# A helical minibinder against an archaeal Mrr domain

The target is an archaeal protein containing a type IV restriction endonuclease Mrr domain, and the sequence used may represent just one domain of it. The binding site is a surface of helices, loops and a short piece of strand, with aromatic and aliphatic side chains bordered by polar and charged ones.

Target sequence: MALLELMGKLIRGFIREEDLQRSNEELRELVYSLFENGFLRREKDGLAVLDKIALLEALLSRGFTVEYLASLFTWRDFEAFSDEVFARHGYSSLRNFRFSQGGRRFEVDLLALKKPLLLCVECKHYKKPRTTMPSKQSIERHVERAKALAKSIPSLTLDVGVSGWGHVKVVPLIITLTQEGIHKGVPVIPVFKLNTFLLELNSNIGLICSFEAEASNYSKLT

The starting binder has 64 residues and meets the site with two helices.

Starting binder sequence: STEREEEFREMQEALEEFAEERVRELREAAERGGDDDDDDDEEAQRLFLILLLLNAIVMNRFQQ

Predicted complex (target, then binder):
Amino acid sequence: MALLELMGKLIRGFIREEDLQRSNEELRELVYSLFENGFLRREKDGLAVLDKIALLEALLSRGFTVEYLASLFTWRDFEAFSDEVFARHGYSSLRNFRFSQGGRRFEVDLLALKKPLLLCVECKHYKKPRTTMPSKQSIERHVERAKALAKSIPSLTLDVGVSGWGHVKVVPLIITLTQEGIHKGVPVIPVFKLNTFLLELNSNIGLICSFEAEASNYSKLT
Amino acid sequence: STEREEEFREMQEALEEFAEERVRELREAAERGGDDDDDDDEEAQRLFLILLLLNAIVMNRFQQ
């Protein structure tokens, strides 16, 4: 089994025992070293990755380049990495959340939840010009999306996972490759500044667009 | 607490410098190249993934 194939299986989170048996000794030694150092756990049919980010950091420290590791991912992995960034900041997340409001259908790329904040995140596609600020229409559509979500929170309380929150603050955000600013109160955040933005968000919450909502009370009075 | 905050700031600044350099290279390649939109899209997509990965790593180290 080639190195590229084995590394792809690691990145996807699981290596079957039979894949290890088909690998050369150097590759098996790498995998067992990762297991012995706590990056993998034993499963019935192979080894599972415990923490994908910790694994990637371990691989970088062993001499793999970030460019090589990134070459193992598809664009579909983008959403999983955005989940990991938000998770490191204490947010749980829902991807590609679909809902209806007022006879219209909406889809949000990412919802990130950390009581009382519900971040309504759009991740700009890289097929648009790389240096171009999001259009006014695109920002306005995202504001409409966040507003519609806020109006829908009472009926979507269980689906979104905000039971027991009471108050919910819905905050529209846009993540880009390079563009930065605040437009119509919506933060436009270059992906490489996402950590700093999230750490400072509570301090800056009064300066940005948000929509207030109330989660339904599904409390089970006995 | 200040030592970990300073380490975070240093790693974040390095990430931002890396990102700015890669974006400049991507822009310059597009201008010279000219080309094939599929190649540009793939390079931008890969850079976006790299930067997300590096954000997660920087935050993971800060929290440890």

Every structure and outcome described here is computed, and none has been measured. Each variant is made from the best design so far, called the template, and compared with it. Edits always refer to binder residues, and the partners they contact belong to the target.

## The binding face of helix 2

The first variant is F18Q/I50D. Binder Phe18 grazes the target's Val66 and Glu67, while Ile50 packs against both and against Ala70. The pair is predicted to destabilize the complex greatly. Gln18 has no lasting partner, Asp50 only brushes Ala70, and binder Asn55 loses its hydrogen bond to the backbone of Asn195. A carboxylate probably suits a nonpolar patch beside Glu67 poorly, although either edit may contribute.

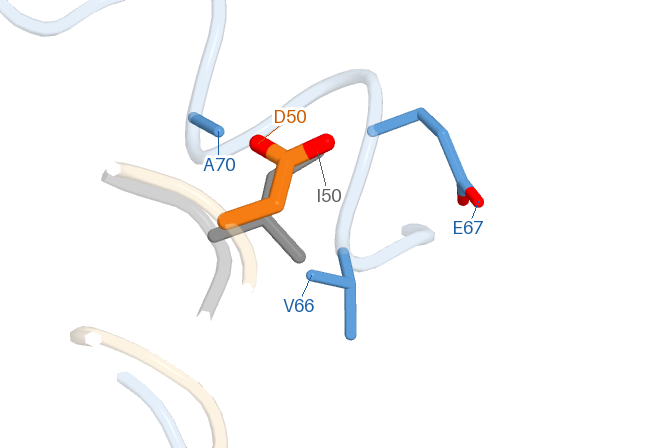
I50D beside target Val66, Glu67 and Ala70, with the old side chain in gray, the new one in orange and target residues in blue, as in all the close-ups. The close-ups each come from a single predicted structure, whose polar contacts are dashed; the description keeps to bonds found in a majority of the models.

In L52P/N60H, the outgoing Leu52 lies against the target's Phe78, Phe81, Ser82 and Val191. Asn60 touches Ile53 and hydrogen-bonds to Glu57 and Arg88. This variant is predicted to bind far worse, and its position on the target becomes uncertain. Proline lacks the amide hydrogen that a helix needs, and histidine may not reproduce the asparagine's bonds, so both edits are plausible causes.

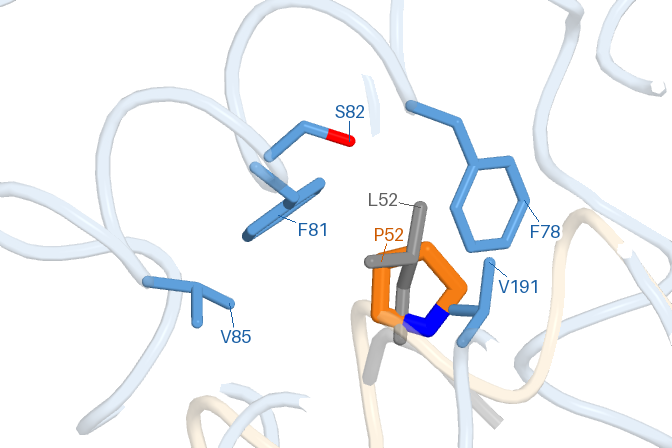
L52P with target Phe78, Phe81, Ser82, Val85 and Val191.

D40F replaces a binder aspartate that has no regular contact with the target. Predicted binding is essentially unchanged, and the template is retained. Phe40 skims Pro129, and binder Val23 picks up Leu177. The ring seems too peripheral to bury much surface.

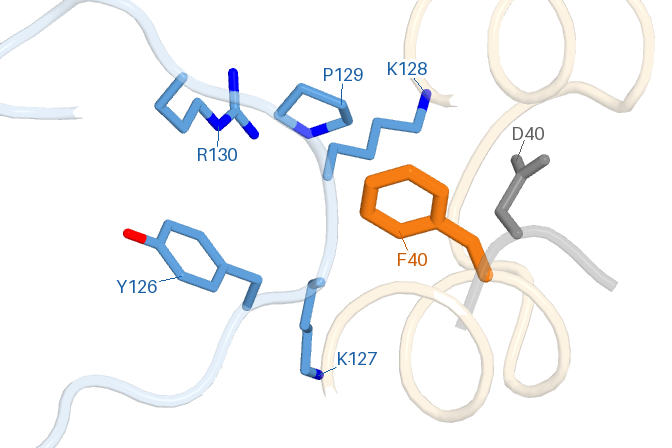
D40F near the target segment from Tyr126 to Arg130.

L52Y/L54N alters the leucine facing the target's Phe78, Phe81, Ser82 and Val191, together with Leu54, which rests on Val66. The result is a large predicted destabilization, with no reliable binding geometry. Asparagine is a poor partner for valine and favors helices less than leucine does, which could explain the loss. The variant does not show what tyrosine would do alone.

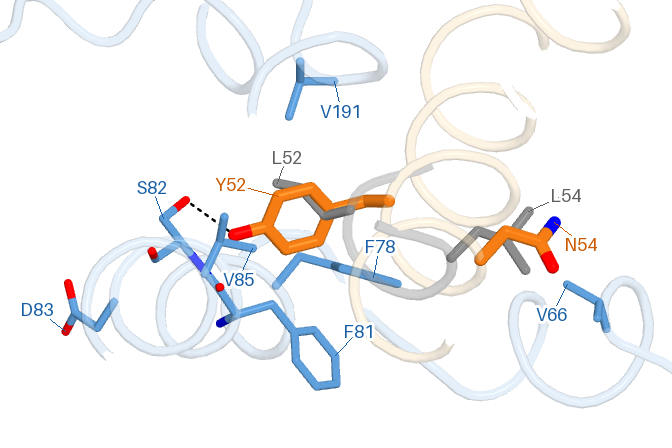
L52Y/L54N with target residues including Val66, Phe78, Phe81, Ser82 and Val191.

Next comes D41K/N55P. Binder Asp41 is in marginal contact with Tyr126 and Lys127, whereas Asn55 hydrogen-bonds to the backbone of Val191 and to both backbone and side chain of Asn195. Binding is predicted to be much worse, and no dependable arrangement emerges. Proline probably distorts the helix in the middle of its binding face, and the new lysine may also be repelled by target Lys127.

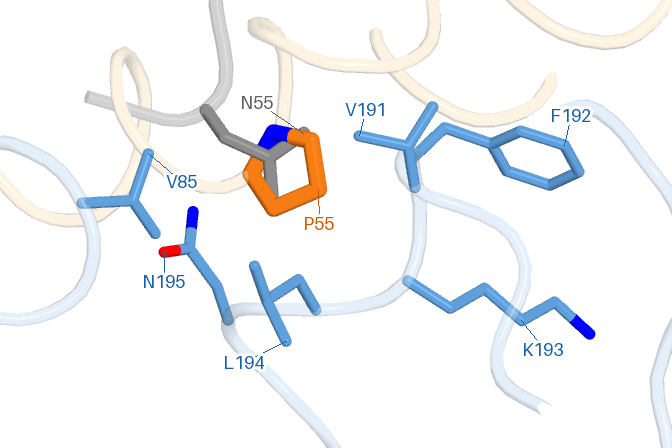
N55P, laid onto the template's pose, with target Val85 and Val191 through Asn195.

## Helix 1 and the flank around target Asn195

F18T changes only the binder phenylalanine that lightly touches Val66 and Glu67. It is predicted to destabilize the complex. Thr18 keeps no consistent contact with the target. So faint an interaction hardly explains the loss, and the ring may also support the binder's own fold. Part of the penalty for F18Q/I50D could therefore come from position 18.

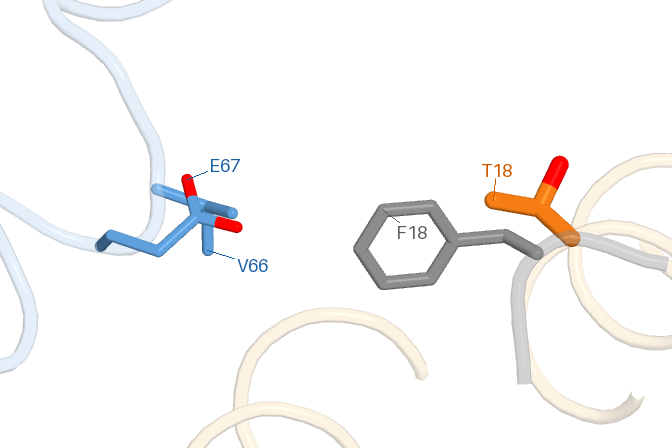
F18T with target Val66 and Glu67.

A44T/M59K combines edits at binder Ala44, which just reaches Leu177, and Met59, which lies along Arg88, His89 and Asn195. The variant is predicted to bind far worse and cannot be placed with confidence. Lysine would bring a positive charge close to the target's Arg88, a likely liability, though threonine's weak preference for helices may matter too.

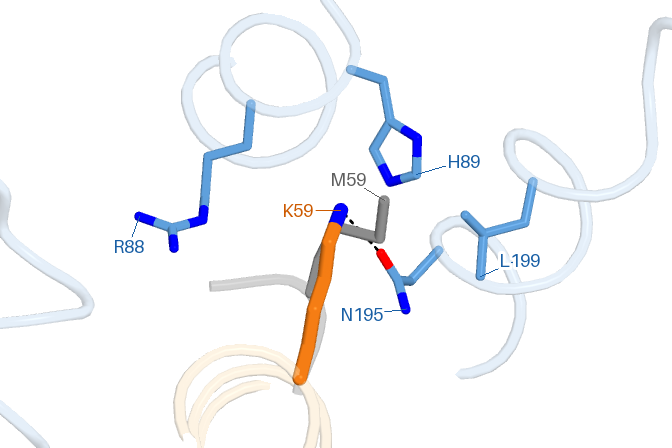
M59K with target Arg88, His89, Asn195 and Leu199.

Binder Phe8 covers the target's Asn195 and Leu199, and F8I exchanges its ring for a branched aliphatic group. This edit alone is predicted to destabilize the complex severely, leaving the binding mode unresolved. Hydrophobicity by itself appears insufficient here: isoleucine probably lacks the reach and flat face of phenylalanine.

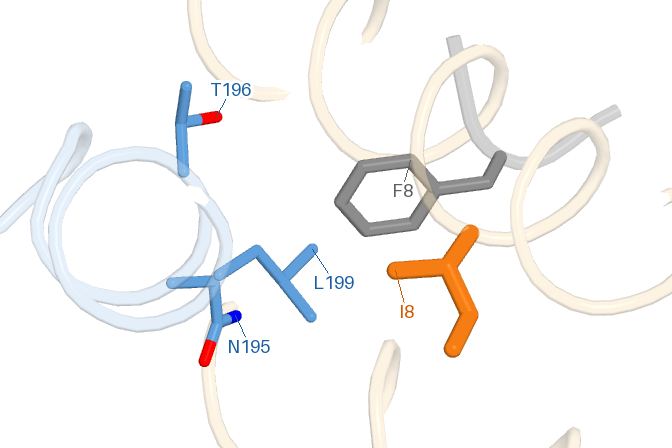
F8I with target Asn195, Thr196 and Leu199.

## The surface between target Trp75 and Leu177

F48V/Q63D edits two distant parts of helix 2. Phe48 nestles among the target's Phe78, Tyr126, Ile175, Thr176, Leu177 and Val191, while Gln63 lies against Arg88 and hydrogen-bonds to its backbone. Predicted binding is much worse. Val48 reaches only Pro129 and Leu177, Asp63 has no persistent partner, and binder Asn55 loses its bond to the Asn195 backbone. Valine probably leaves the hydrophobic recess underfilled, but the acidic residue at 63 may be costly as well.

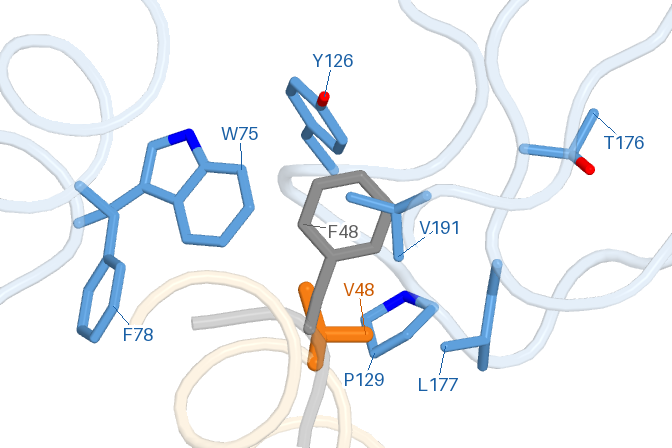
F48V with target residues including Phe78, Tyr126, Pro129, Leu177 and Val191.

A44Y puts a large ring in place of the binder alanine that grazes Leu177. The complex is predicted to be about as stable as before, so the edit is not kept. Tyr44 packs against Pro129 and Leu177, while binder Leu52 loses touch with Phe81. There is evidently room at this edge, though the added packing may be offset by the loss nearer the center.

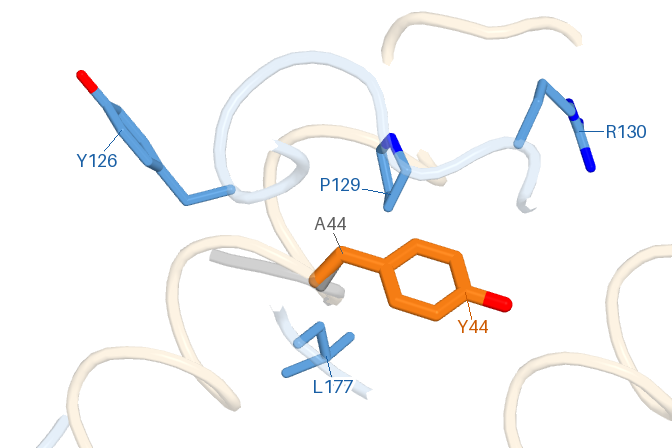
A44Y with target Tyr126, Pro129, Arg130 and Leu177.

L49K introduces a charge where the binder's leucine meets Trp75 and Phe78. The variant is predicted to bind worse. Lys49 retains both aromatic partners and adds a hydrogen bond to the Phe73 backbone. Around it the interface shifts: binder Phe48 gains Trp75 and Leu53 gains Ala70 and Phe73, but Ile50 loses Ala70, Leu52 loses Phe81, and Asn55 loses its bond to the Asn195 backbone. The new bond probably does not repay the cost of partly burying a charge and displacing its neighbors.

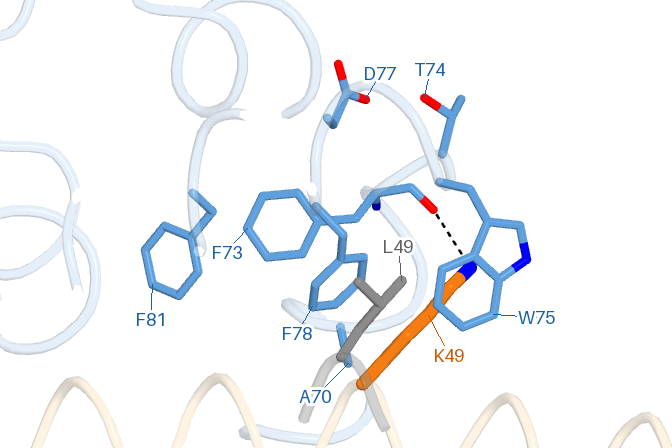
L49K with target residues including Ala70, Phe73, Trp75 and Phe78.

## Contacts around target Phe192 and Glu57

Both edits in A19L/R27K fall in helix 1, where Ala19 sits against the target's Phe192 and Arg27 against Thr131. Together they are predicted to destabilize the complex sharply, and no trustworthy pose is found. Leucine may be too bulky for a close approach to Phe192, although the loss of arginine's guanidinium group cannot be excluded as a cause.

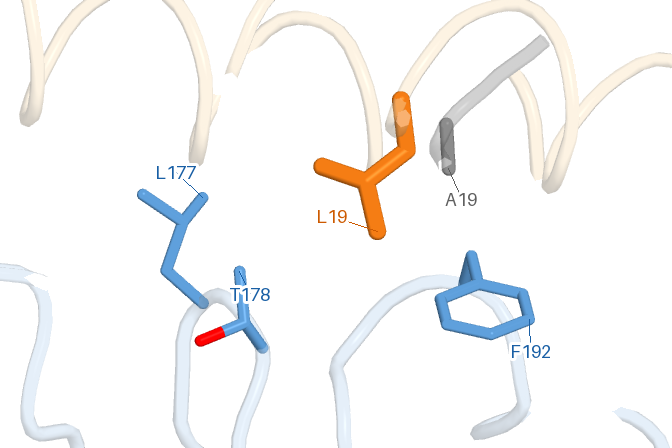
A19L with target Leu177, Thr178 and Phe192.

In E16P/I57L, binder Glu16 starts out against Phe192 and Lys193, and binder Ile57 against the target's Glu57. The variant is predicted to bind far worse, again without a well-defined placement. Proline within helix 1 is the likelier cause, since leucine is chemically close to isoleucine, but the two edits are not separated.

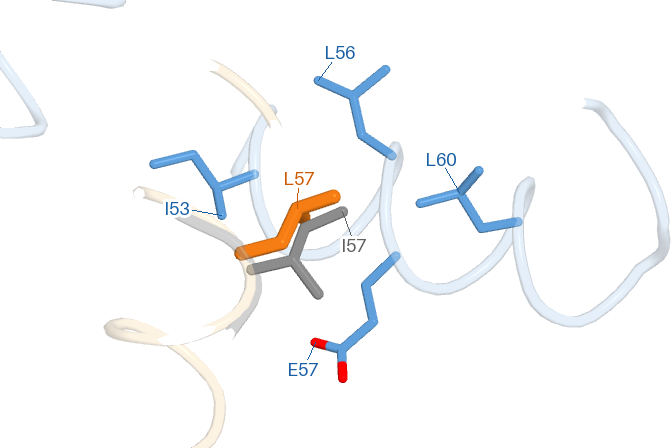
I57L with target Ile53, Leu56, Glu57 and Leu60.

## The surface around target Phe78 and its polar rim

The template is still the starting design when Q45F/L52Y is made. Binder Gln45 contacts Trp75 and Tyr126, and Leu52 contacts Phe78, Phe81, Ser82 and Val191. The pair is predicted to stabilize the complex and becomes the new template.

Phe45 packs against the target's Thr74, Trp75, Phe78 and His125. Tyr52 contacts Phe78, Ser82, Val85, Val191 and Leu194, and forms hydrogen bonds to the backbone at Ser82, Glu84 and Val85. Binder Leu49 gains Ala70 and Phe73, and Leu53 also gains Phe73. Phenylalanine plausibly complements the aromatic patch, while tyrosine offers both a ring to bury and a hydroxyl that finds polar partners. The credit belongs to the pair. Since tyrosine is accommodated here, the earlier result for L52Y/L54N points toward Asn54, unless Tyr52 depends on Phe45.

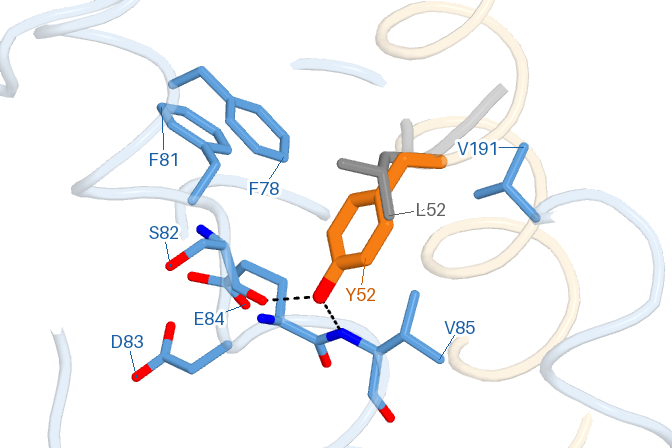
L52Y with target Phe78, Phe81 through Val85, and Val191.

L26F/Y52L enlarges binder Leu26, which brushes Leu177, and returns position 52 to leucine from the tyrosine bonded to the target backbone. A large destabilization is predicted. Phe26 packs against Pro129 and Leu177. Leu52 contacts Phe78, Phe81, Ser82, Val85 and Val191 but makes no hydrogen bonds, while binder Leu49 loses Ala70 and Ile50 loses Glu67. The result is consistent with a valuable tyrosine hydroxyl, though Phe26 may carry a penalty of its own.

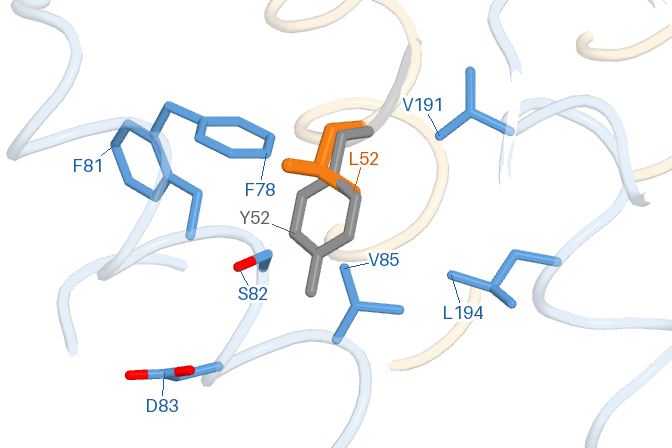
Y52L with target residues including Phe78, Phe81, Ser82, Val85 and Val191.

Y52W changes that same binder tyrosine alone, with its packing from Phe78 to Leu194 and its bonds at Ser82, Glu84 and Val85. Tryptophan is predicted to bind worse. It keeps the packing partners and adds Phe81, Phe86 and Ile175, but the hydrogen bonds disappear, and binder Leu53 trades Leu56 for Ala70. The pocket appears to reward tyrosine's shape and hydroxyl more than a larger contact surface.

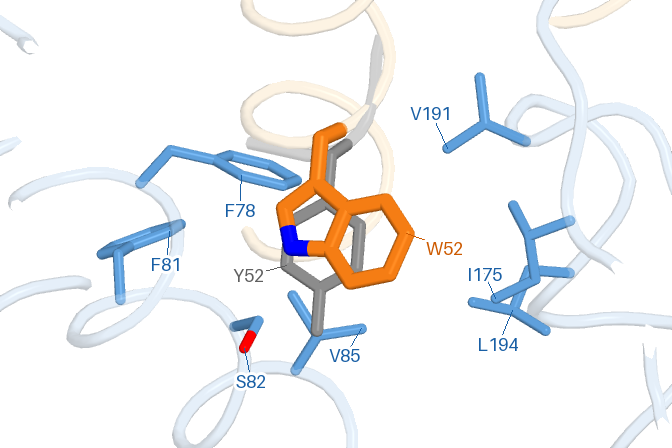
Y52W with target Phe78, Phe81, Ser82, Val85, Ile175, Val191 and Leu194.

Q63E turns an amide into a carboxylate near the binder's C terminus, where Gln63 now only grazes Arg88. The edit is predicted to destabilize the complex greatly, and the pose becomes unreliable. The contacts do not explain this, since glutamate might be expected to pair with arginine. Negative charge at a helix's C-terminal end is generally unfavorable, a possibility that also fits the variant containing Q63D.

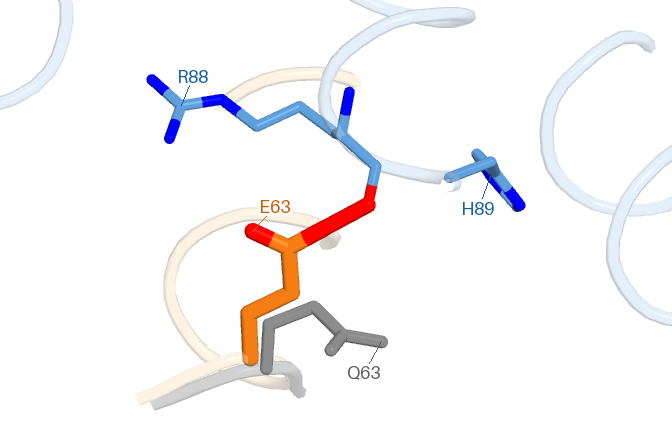
Q63E with target Arg88 and His89.

N55S shortens a binder side chain that packs against Phe192 and Asn195 and hydrogen-bonds to Val191 and Asn195. The variant is predicted to bind better and becomes the template. Ser55 keeps only the bond from its own backbone to Asn195, so the contact changes do not account for the gain. A smaller residue may let the helix settle more comfortably against the target.

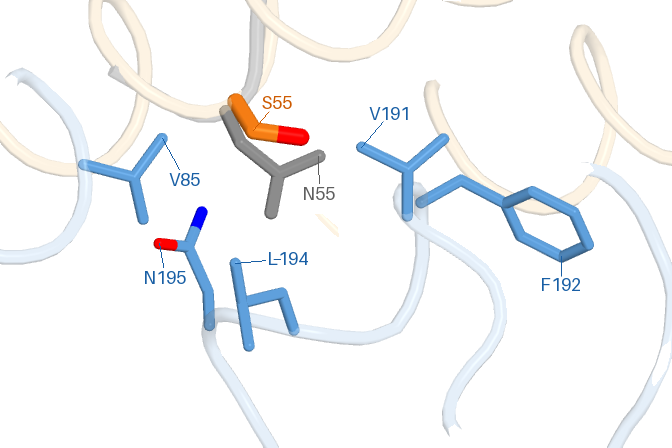
N55S with target Val85, Val191, Phe192, Leu194 and Asn195.

## What the target asks of a binder

The best design carries Q45F/L52Y/N55S. It is predicted to bind far better than the starting design, and its interface is modelled with confidence.

Final binder sequence: STEREEEFREMQEALEEFAEERVRELREAAERGGDDDDDDDEEAFRLFLILYLLSAIVMNRFQQ

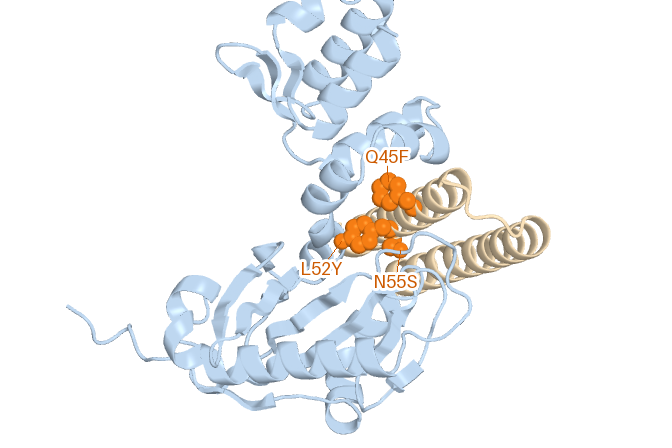
The final complex, with the target in pale blue, the binder in pale orange and the side chains that differ from the start as orange spheres.

The predictions favor a continuous hydrophobic face on helix 2. Binder Phe45 covers the target's Trp75 and Phe78, Phe48 fills the recess by Ile175, Leu177 and Val191, and aliphatic residues at 49, 50 and 54 meet the surface from Val66 to Phe78. Position 52 is best served by tyrosine, whose hydroxyl can reach the target backbone from Ser82 to Val85, and position 55 by serine in preference to asparagine. Toward the helix's end, the favored design keeps Met59, Asn60 and Arg61 against the target's Arg88 and Glu57, along with a neutral Gln63. On helix 1, it keeps phenylalanine at 8 and 18 and a small residue at 19, facing target Phe192. The evidence for 45, 48, 50, 54, 59, 60 and 19 comes from paired edits and is less certain, and Arg61 is untested.

The predictions argue against proline within either helix, charged or polar replacements on the hydrophobic face, tryptophan at 52 and an acidic residue at 63. Aromatic rings at peripheral positions 40 and 44 bring no predicted benefit. On this target, a side chain's fit to its surroundings appears to matter more than how much it touches.